The starting design is an antibody Fv directed at a response regulator receiver domain-containing protein from Pelagibacterium. Its heavy chain (HC) lies across the target's C-terminal helix and neighboring loops, while its light chain (LC) reaches that helix and the N-terminus.

Target: MDVSAGMLAGKRVLVVEDEVMIAYDVAASLTEAGALVVGPCTTVEQAYTVAQTEEIDVALLDVDVAGREVFPVAEVLDRRRIAFMFYTGRPQRERLTADFAHAPVCTKPVRLETLVEALAVLARVPA

Starting design: VH: QVQLQQWGAGLLKPSETLSLTCGVYGESLSGYIWSWVRQPPGKRLEWIGEIFYRQNPLYHPSLKSRVTISLDMSKNQFSLNLTSVTAADTAVYFCARSKILEGFGFHPWGQGTLVTVSS VL: DIQMTQSPSFVSASVGDRVTITCRASQGIGSLLAWYQQKPGKAPKLVIYAADNLQSGVPSRFSGSGSGTEFTLTISSLQPEDFATYYCQHFTLTTSFGQGTKLEIK

Predicted complex (target, then binder):
Amino acid sequence: MDVSAGMLAGKRVLVVEDEVMIAYDVAASLTEAGALVVGPCTTVEQAYTVAQTEEIDVALLDVDVAGREVFPVAEVLDRRRIAFMFYTGRPQRERLTADFAHAPVCTKPVRLETLVEALAVLARVPA
Amino acid sequence: QVQLQQWGAGLLKPSETLSLTCGVYGESLSGYIWSWVRQPPGKRLEWIGEIFYRQNPLYHPSLKSRVTISLDMSKNQFSLNLTSVTAADTAVYFCARSKILEGFGFHPWGQGTLVTVSS
Amino acid sequence: DIQMTQSPSFVSASVGDRVTITCRASQGIGSLLAWYQQKPGKAPKLVIYAADNLQSGVPSRFSGSGSGTEFTLTISSLQPEDFATYYCQHFTLTTSFGQGTKLEIK
Repeated sequence: MDVSAGMLAGKRVLVVEDEVMIAYDVAASLTEAGALVVGPCTTVEQAYTVAQTEEIDVALLDVDVAGREVFPVAEVLDRRRIAFMFYTGRPQRERLTADFAHAPVCTKPVRLETLVEALAVLARVPA
Repeated sequence: QVQLQQWGAGLLKPSETLSLTCGVYGESLSGYIWSWVRQPPGKRLEWIGEIFYRQNPLYHPSLKSRVTISLDMSKNQFSLNLTSVTAADTAVYFCARSKILEGFGFHPWGQGTLVTVSS
Repeated sequence: DIQMTQSPSFVSASVGDRVTITCRASQGIGSLLAWYQQKPGKAPKLVIYAADNLQSGVPSRFSGSGSGTEFTLTISSLQPEDFATYYCQHFTLTTSFGQGTKLEIK
């Protein structure tokens, strides 16, 4: 599928997702679009460390990651001015509307092309 | 129903600073990309730049040294400053919003402000 | 930067005609393309987003298609209110617009 090739060329994309098949499919689609995938991170602890230390242009965050909520990671990304969006099966979370209304929320499932396009739009903002 | 209304001075002399403000009514600034676009008389639309809440603004490379786009969250407004104007900056200036998840595209737009730079 | 080239530059057509306008990107942009209608003295109006999605409130006679480098806007049965200039726009690492297609109604 060459139509989306290069949309994320050279962009470093953090993926935080504990479901292995979802993480794999997302990472494959991002790589096909030219992204350098950071992760996928499968725990909040791993993601927190990565979000603090790695070069990241944009991030895709599941809200529930291995029994923990991802919000500490989102807070780090906000402090670093790194754009992110949530990709979750449970979008009715008070913190999403209270503290993270500025971040898009995408409800699982969607086509992977939809995620790639949204991330490409978000990744336009310089770090 | 979201509406954008813009204001600012429309007649400038060379070397002055263009300053426009766009008021956003019916929703918060957070969660969307806010852009300035201009159209010189009889010519195509030209994107100037954009700002996303808590992110650094992104500017067209040809204007980057002269342009500043800012958000004012308390007034629910965003602004455009373009320094050192010349006759080439004469255009109708528009503010616009774009969404992220439903594709992109500018909707809605402000009503437009004609800015004329004359000596 | 990505250059957007529209064709034709002008269309003269009658009410009821089918009109097709094309837009070519100098490199692949996926589906990150929008179409706008602009009438004299007015702000542009979004018609199509993400290449083929009809914006809310836009008549169903408008449709978009294409991906990658070649895109089309089609008006299936031209109406008098469709007289306007139409622009395509990409939204990738930067943003730029095509040069426009002026549609005149006979």

Numbering is sequential along each chain, and residues without an HC or LC label belong to the target. All structures and binding effects here are computed, not measured. Each design is built on, and compared with, the parent sequence, meaning the best one so far.

## Design 1

The substitutions are HC G31T, E50W and Y53H, with LC G30Y. HC G31 grazes A101 and H102, HC E50 forms a salt bridge with R124, HC Y53 rests on H102, and LC G30 hydrogen-bonds to V3, backbone to backbone. Predicted affinity decreases sharply. No reliable pose emerges; losing the salt bridge and crowding the glycine sites are both plausible causes.

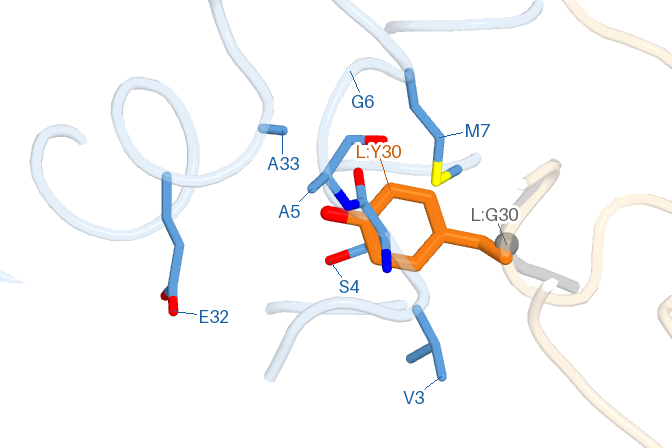
LC G30Y laid onto the parent's pose near V3 and M7, with the old side chain gray, the new one orange and target residues blue. The close-ups each come from a single predicted structure, whose polar contacts are dashed; only those that persist from model to model count as bonds in the text.

## Design 2

HC Y53S replaces the ring on H102, and LC T92I replaces a residue with a backbone hydrogen bond to R124. The computed outcome is about flat for binding. The serine barely reaches H102 and the isoleucine packs against M7, so gains and losses may cancel. The parent sequence stays.

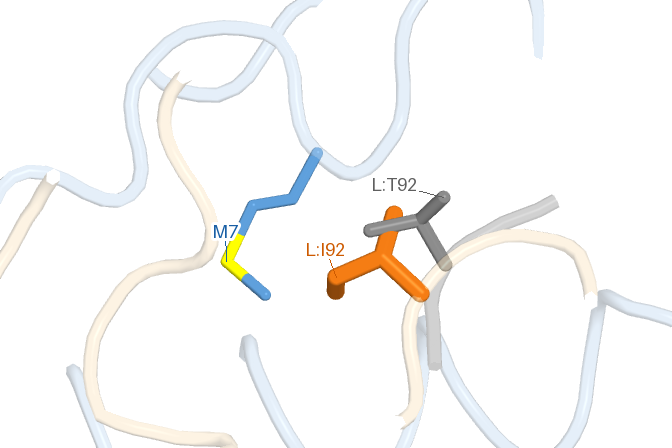
LC T92I beside M7.

## Design 3

HC G31F and L101D join LC G30L and F91I. Besides the same glycines, these replace HC L101, which lies against P104, and LC F91, against V121 and R124. The binder is predicted to attach far less firmly. Its placement is uncertain, though an aspartate would probably suit the nonpolar P104 poorly.

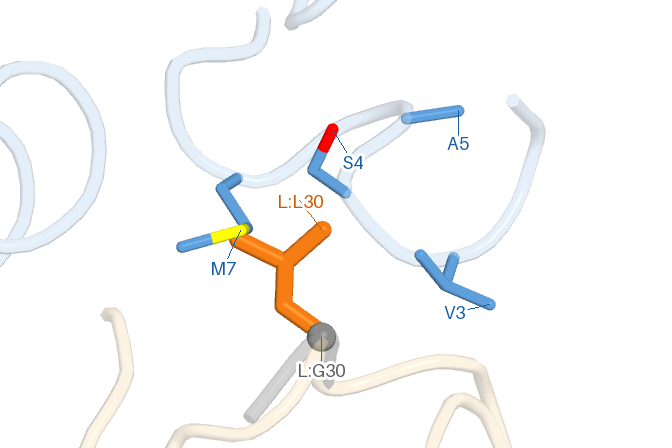
LC G30L laid onto the parent's pose near V3 and M7.

## Design 4

HC Q55R and L58R accompany LC L32M and T95W. HC Q55 contacts A83 and V125, HC L58 contacts R124 and P126, LC L32 meets M7 and E117, and LC T95 grazes R124. Modelled binding comes out much weaker than for the parent sequence. There is no dependable pose, but the new arginines may be repelled by R81 and R124.

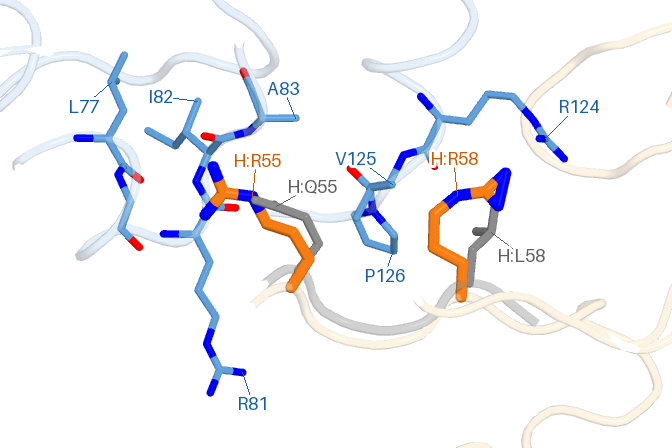
HC Q55R and L58R laid onto the parent's pose near R81, A83, R124 and P126.

## Design 5

LC T95A alone shrinks the side chain grazing R124. Predicted affinity increases, making this the parent sequence. The alanine still barely meets R124, but LC L93 gains a backbone hydrogen bond to it and HC F104 packs against V121, while some other packing is lost. A smaller residue may let the loop settle better.

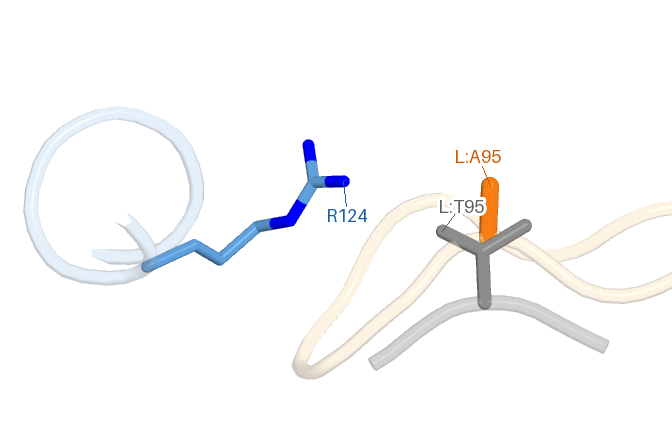
LC T95A beside R124.

## Design 6

HC I100L comes with LC L32M, F91Q and A95H. HC I100 packs against P104, A118 and L122, and LC L32 against M7, E117 and V121. LC F91 skims V121 and R124, and LC A95 skims R124. The computed outcome is negative for binding. The pose shifts: HC L100 trades L122 for V121, LC M32 moves to E113, and HC R54 loses its salt bridge with D78. No single substitution can be blamed.

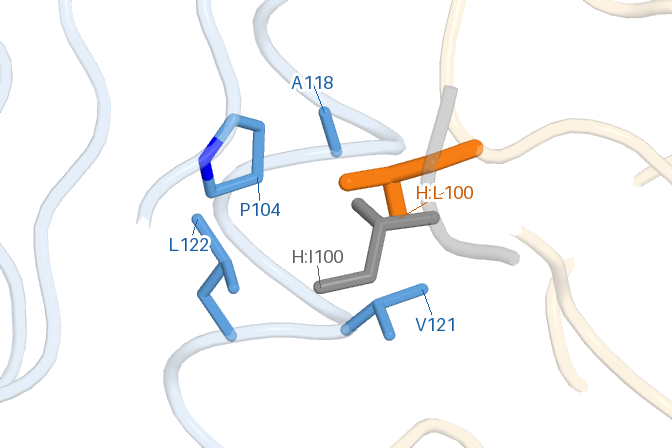
HC I100L among P104, A118, V121 and L122.

## Design 7

LC G30P and F91N alter the glycine bonded to V3 and the ring skimming V121 and R124. The binder is expected to attach much less firmly. No credible pose is found. Like the earlier replacements of this glycine, proline adds bulk and restricts the backbone, which may disturb the V3 contact.

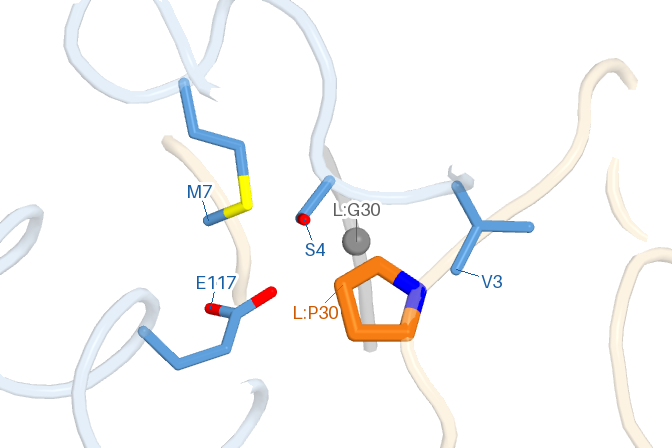
LC G30P near V3, S4 and M7.

## Design 8

HC I100M changes only the isoleucine against P104, A118 and L122. Predicted binding comes out weaker than for the parent sequence. Methionine keeps P104 and L122 but loses A118. Both residues are hydrophobic, so shape probably matters: isoleucine's branch near the backbone seems to fill this patch better.

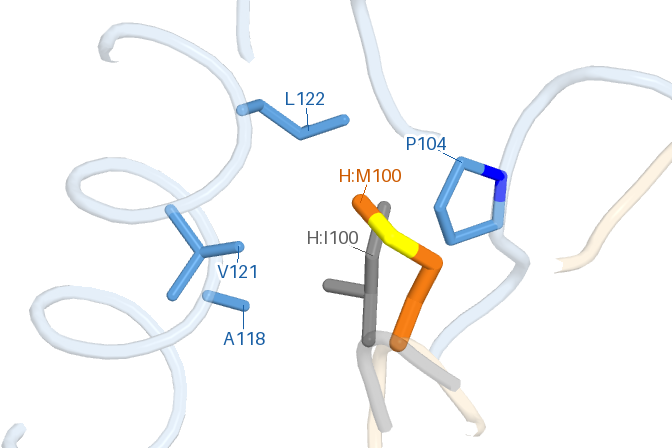
HC I100M among P104, A118, V121 and L122.

## Design 9

HC R54K and L58M are combined with LC S31I and L32I. HC R54 pairs with D78 and rests on H102, HC L58 lies against R124, LC S31 hydrogen-bonds to E117, and LC L32 covers M7, E117 and V121. Computed affinity decreases steeply. Without a trustworthy pose the cause is unclear, although isoleucine cannot supply the serine's side-chain hydrogen bond.

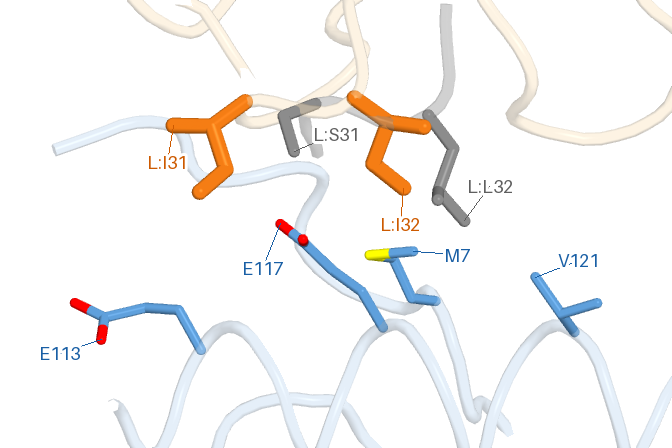
LC L32I and S31I near M7, E117 and V121.

## Design 10

HC Q55Y replaces a glutamine against A83, and LC L93Y a leucine whose backbone bonds to R124. The computed outcome is positive for binding, and both carry forward. HC Y55 spans R81, A83 and V125, while LC Y93 keeps the backbone bond. The ring's broader coverage is a likely contributor, though neither substitution is tested alone.

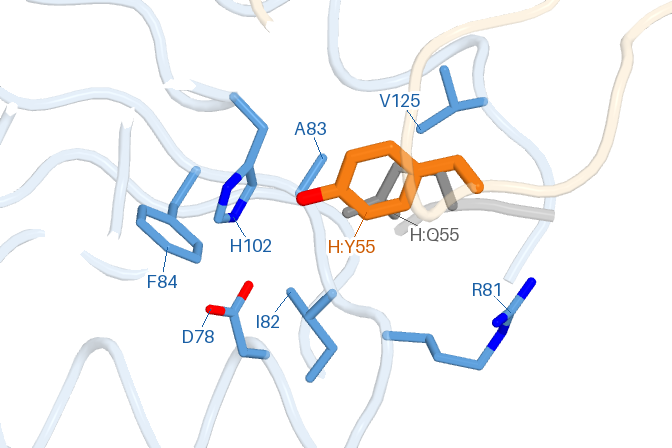
HC Q55Y near R81, I82, A83 and V125.

## Design 11

HC G31F enlarges the glycine by A101 and H102, while HC Y55S removes the ring spanning R81, A83 and V125. The binder is predicted to hold far less firmly. The model cannot place it with confidence; crowding at one site or lost packing at the other could be responsible.

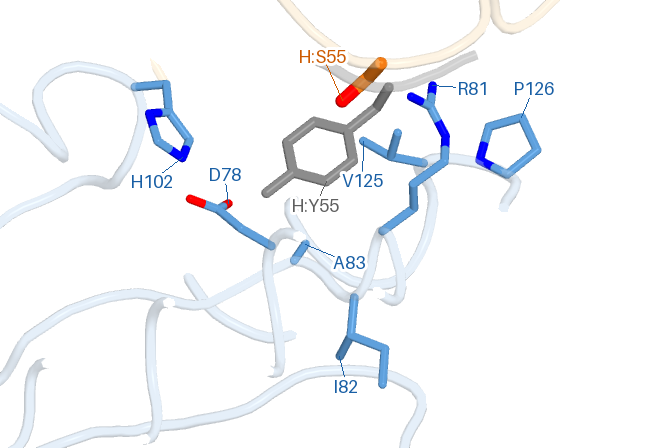
HC Y55S near R81, A83 and V125.

## Design 12

All substitutions are in the HC: G31R, E50L, Y55G and L101R. They replace the glycine by H102, the salt-bridge partner of R124, the ring over A83, and the leucine against P104, V105 and C106. Modelled binding comes out far weaker than for the parent sequence. No pose is dependable, but a charge at HC 101 again looks ill suited to its nonpolar surroundings.

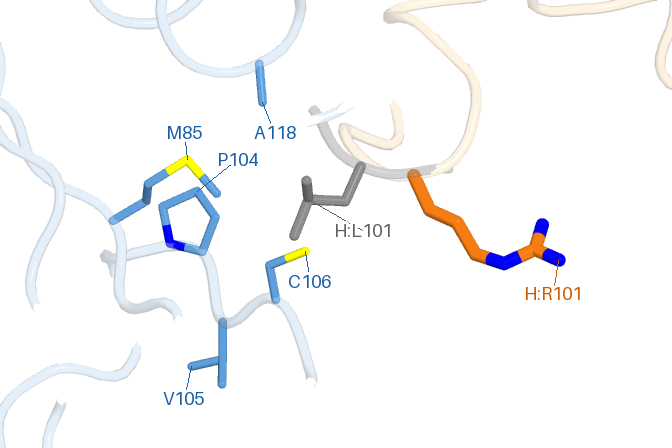
HC L101R laid onto the parent's pose near P104, V105 and C106.

## Design 13

HC L101I reshapes the leucine against P104, V105 and C106, and LC Y93V replaces the tyrosine whose backbone bonds to R124. Predicted affinity increases, and this becomes the parent sequence. HC I101 keeps those neighbors and adds M85, whereas LC V93 only brushes R124. Better hydrophobic fit may outweigh the lost bond.

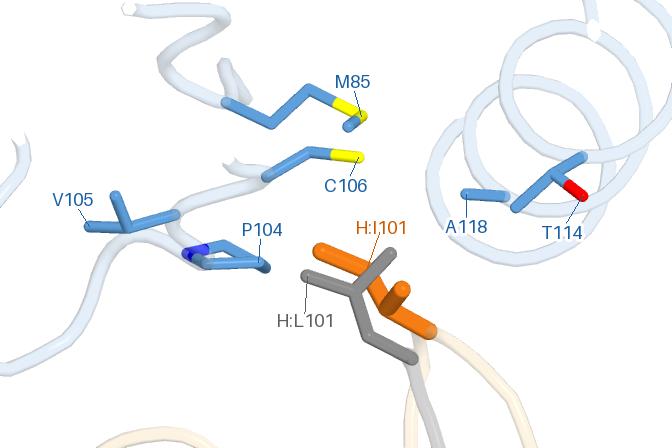
HC L101I among M85, P104, V105 and C106.

## Design 14

HC E50Y and LC T94K replace two partners of R124, held by a salt bridge and a backbone hydrogen bond respectively. The computed outcome is negative for binding. The tyrosine packs against P126 instead, and the lysine finds no stable contact. Loosening the hold on R124 probably explains the decline.

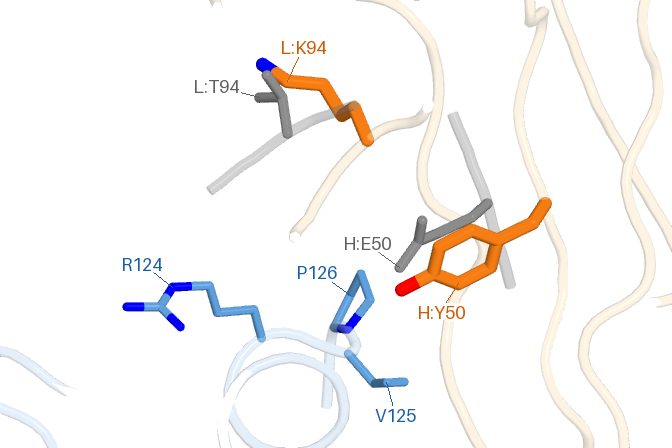
HC E50Y and LC T94K near R124, V125 and P126.

## Design 15

HC I100L changes the isoleucine now touching P104, A118, V121 and L122, and LC T92Y the threonine whose backbone bonds to R124. The binder is expected to attach far less firmly. The leucine loses A118 and L122. The tyrosine gives up R124 to pack on M7 and hydrogen-bond to the backbone of G6 and M7. Those new contacts apparently cannot offset the losses.

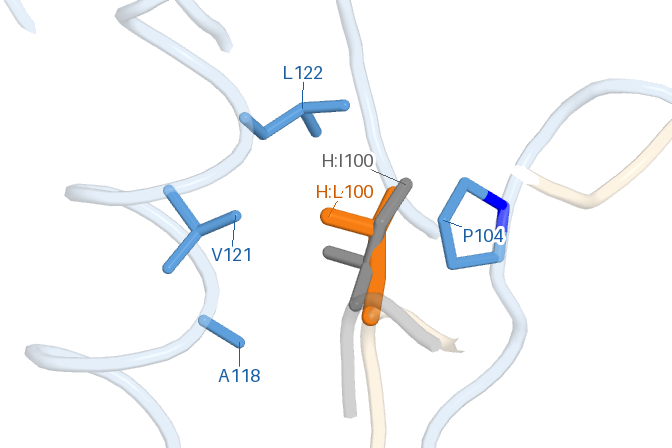
HC I100L among P104, A118, V121 and L122.

## Design 16

LC I29L alters a residue that scarcely reaches M7. Predicted binding comes out about equal to that of the parent sequence, which is retained. Leucine is just as peripheral, probably explaining the lack of effect.

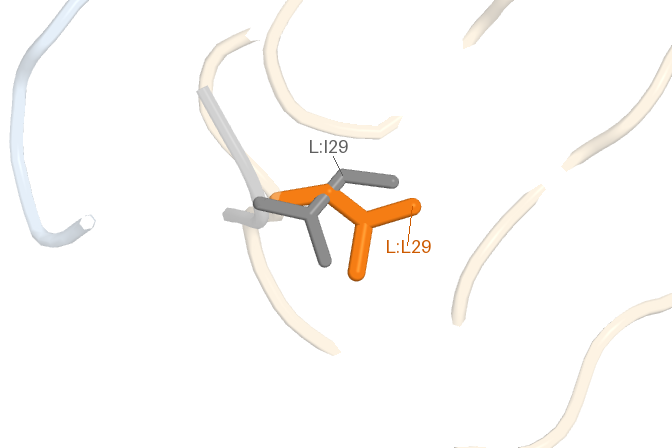
LC I29L, with no target residue close enough to draw.

## Design 17

HC F52Y and R54K join LC I29L and L32M. HC F52 packs against L122 and V125, while HC R54 pairs with D78, bonds through backbone to R81 and rests on H102. LC I29 grazes M7, and LC L32 meets M7 and E117. Predicted affinity increases, and the substitutions are kept. HC Y52 preserves its packing and adds a hydrogen bond to the H102 backbone. HC K54 loses only the D78 salt bridge, LC M32 keeps only M7, and LC L29 has no steady contact. The new hydroxyl is a plausible, unisolated source of the gain.

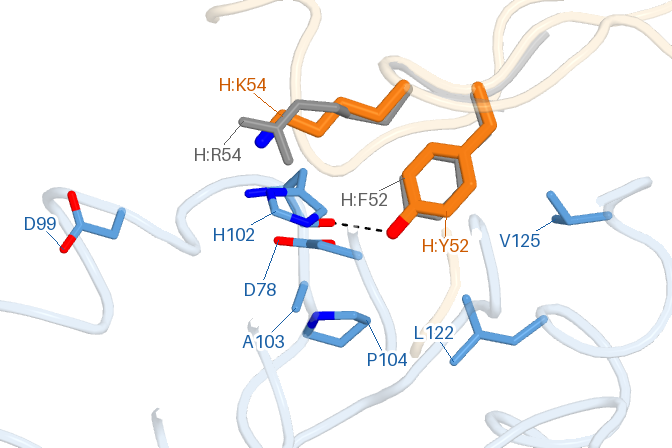
HC F52Y and R54K near D78, H102, L122 and V125.

## What the target wants

Design 17 is the best overall, with a confidently modelled interface and far stronger predicted binding than the start. It carries HC F52Y, R54K, Q55Y and L101I, plus LC I29L, L32M, L93V and T95A.

Final design: VH: QVQLQQWGAGLLKPSETLSLTCGVYGESLSGYIWSWVRQPPGKRLEWIGEIYYKYNPLYHPSLKSRVTISLDMSKNQFSLNLTSVTAADTAVYFCARSKIIEGFGFHPWGQGTLVTVSS VL: DIQMTQSPSFVSASVGDRVTITCRASQGLGSMLAWYQQKPGKAPKLVIYAADNLQSGVPSRFSGSGSGTEFTLTISSLQPEDFATYYCQHFTVTASFGQGTKLEIK

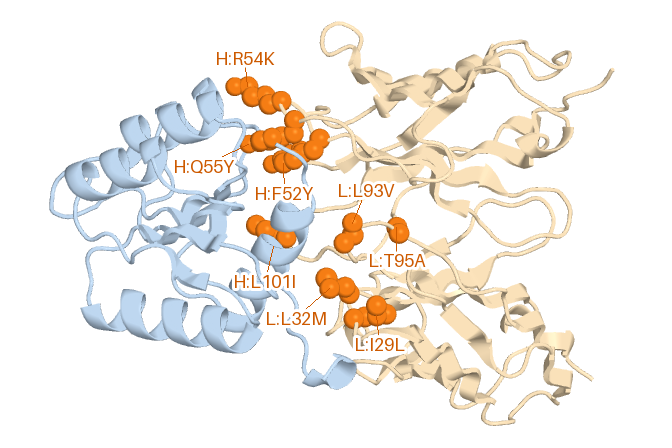
The whole final complex, with the target pale blue, the binder pale orange and side chains that differ from the start as orange spheres.

The predictions favor branched hydrophobic side chains at the center: isoleucine at HC 100 against P104, A118, V121 and L122, and at HC 101 against P104 and C106. They favor holding R124 with a glutamate at HC 50 and backbone hydrogen bonding from the LC loop around T92, with a small alanine at LC 95. Tyrosines suit HC 52, bridging H102 and L122, and HC 55, covering R81, A83 and V125. The D78 salt bridge appears dispensable.

The predictions argue against methionine at HC 100. More tentatively, because these substitutions only occur in combinations, avoid leucine there, charges at HC 101, arginines at HC 55 and 58, and replacing HC E50, HC G31 or LC G30.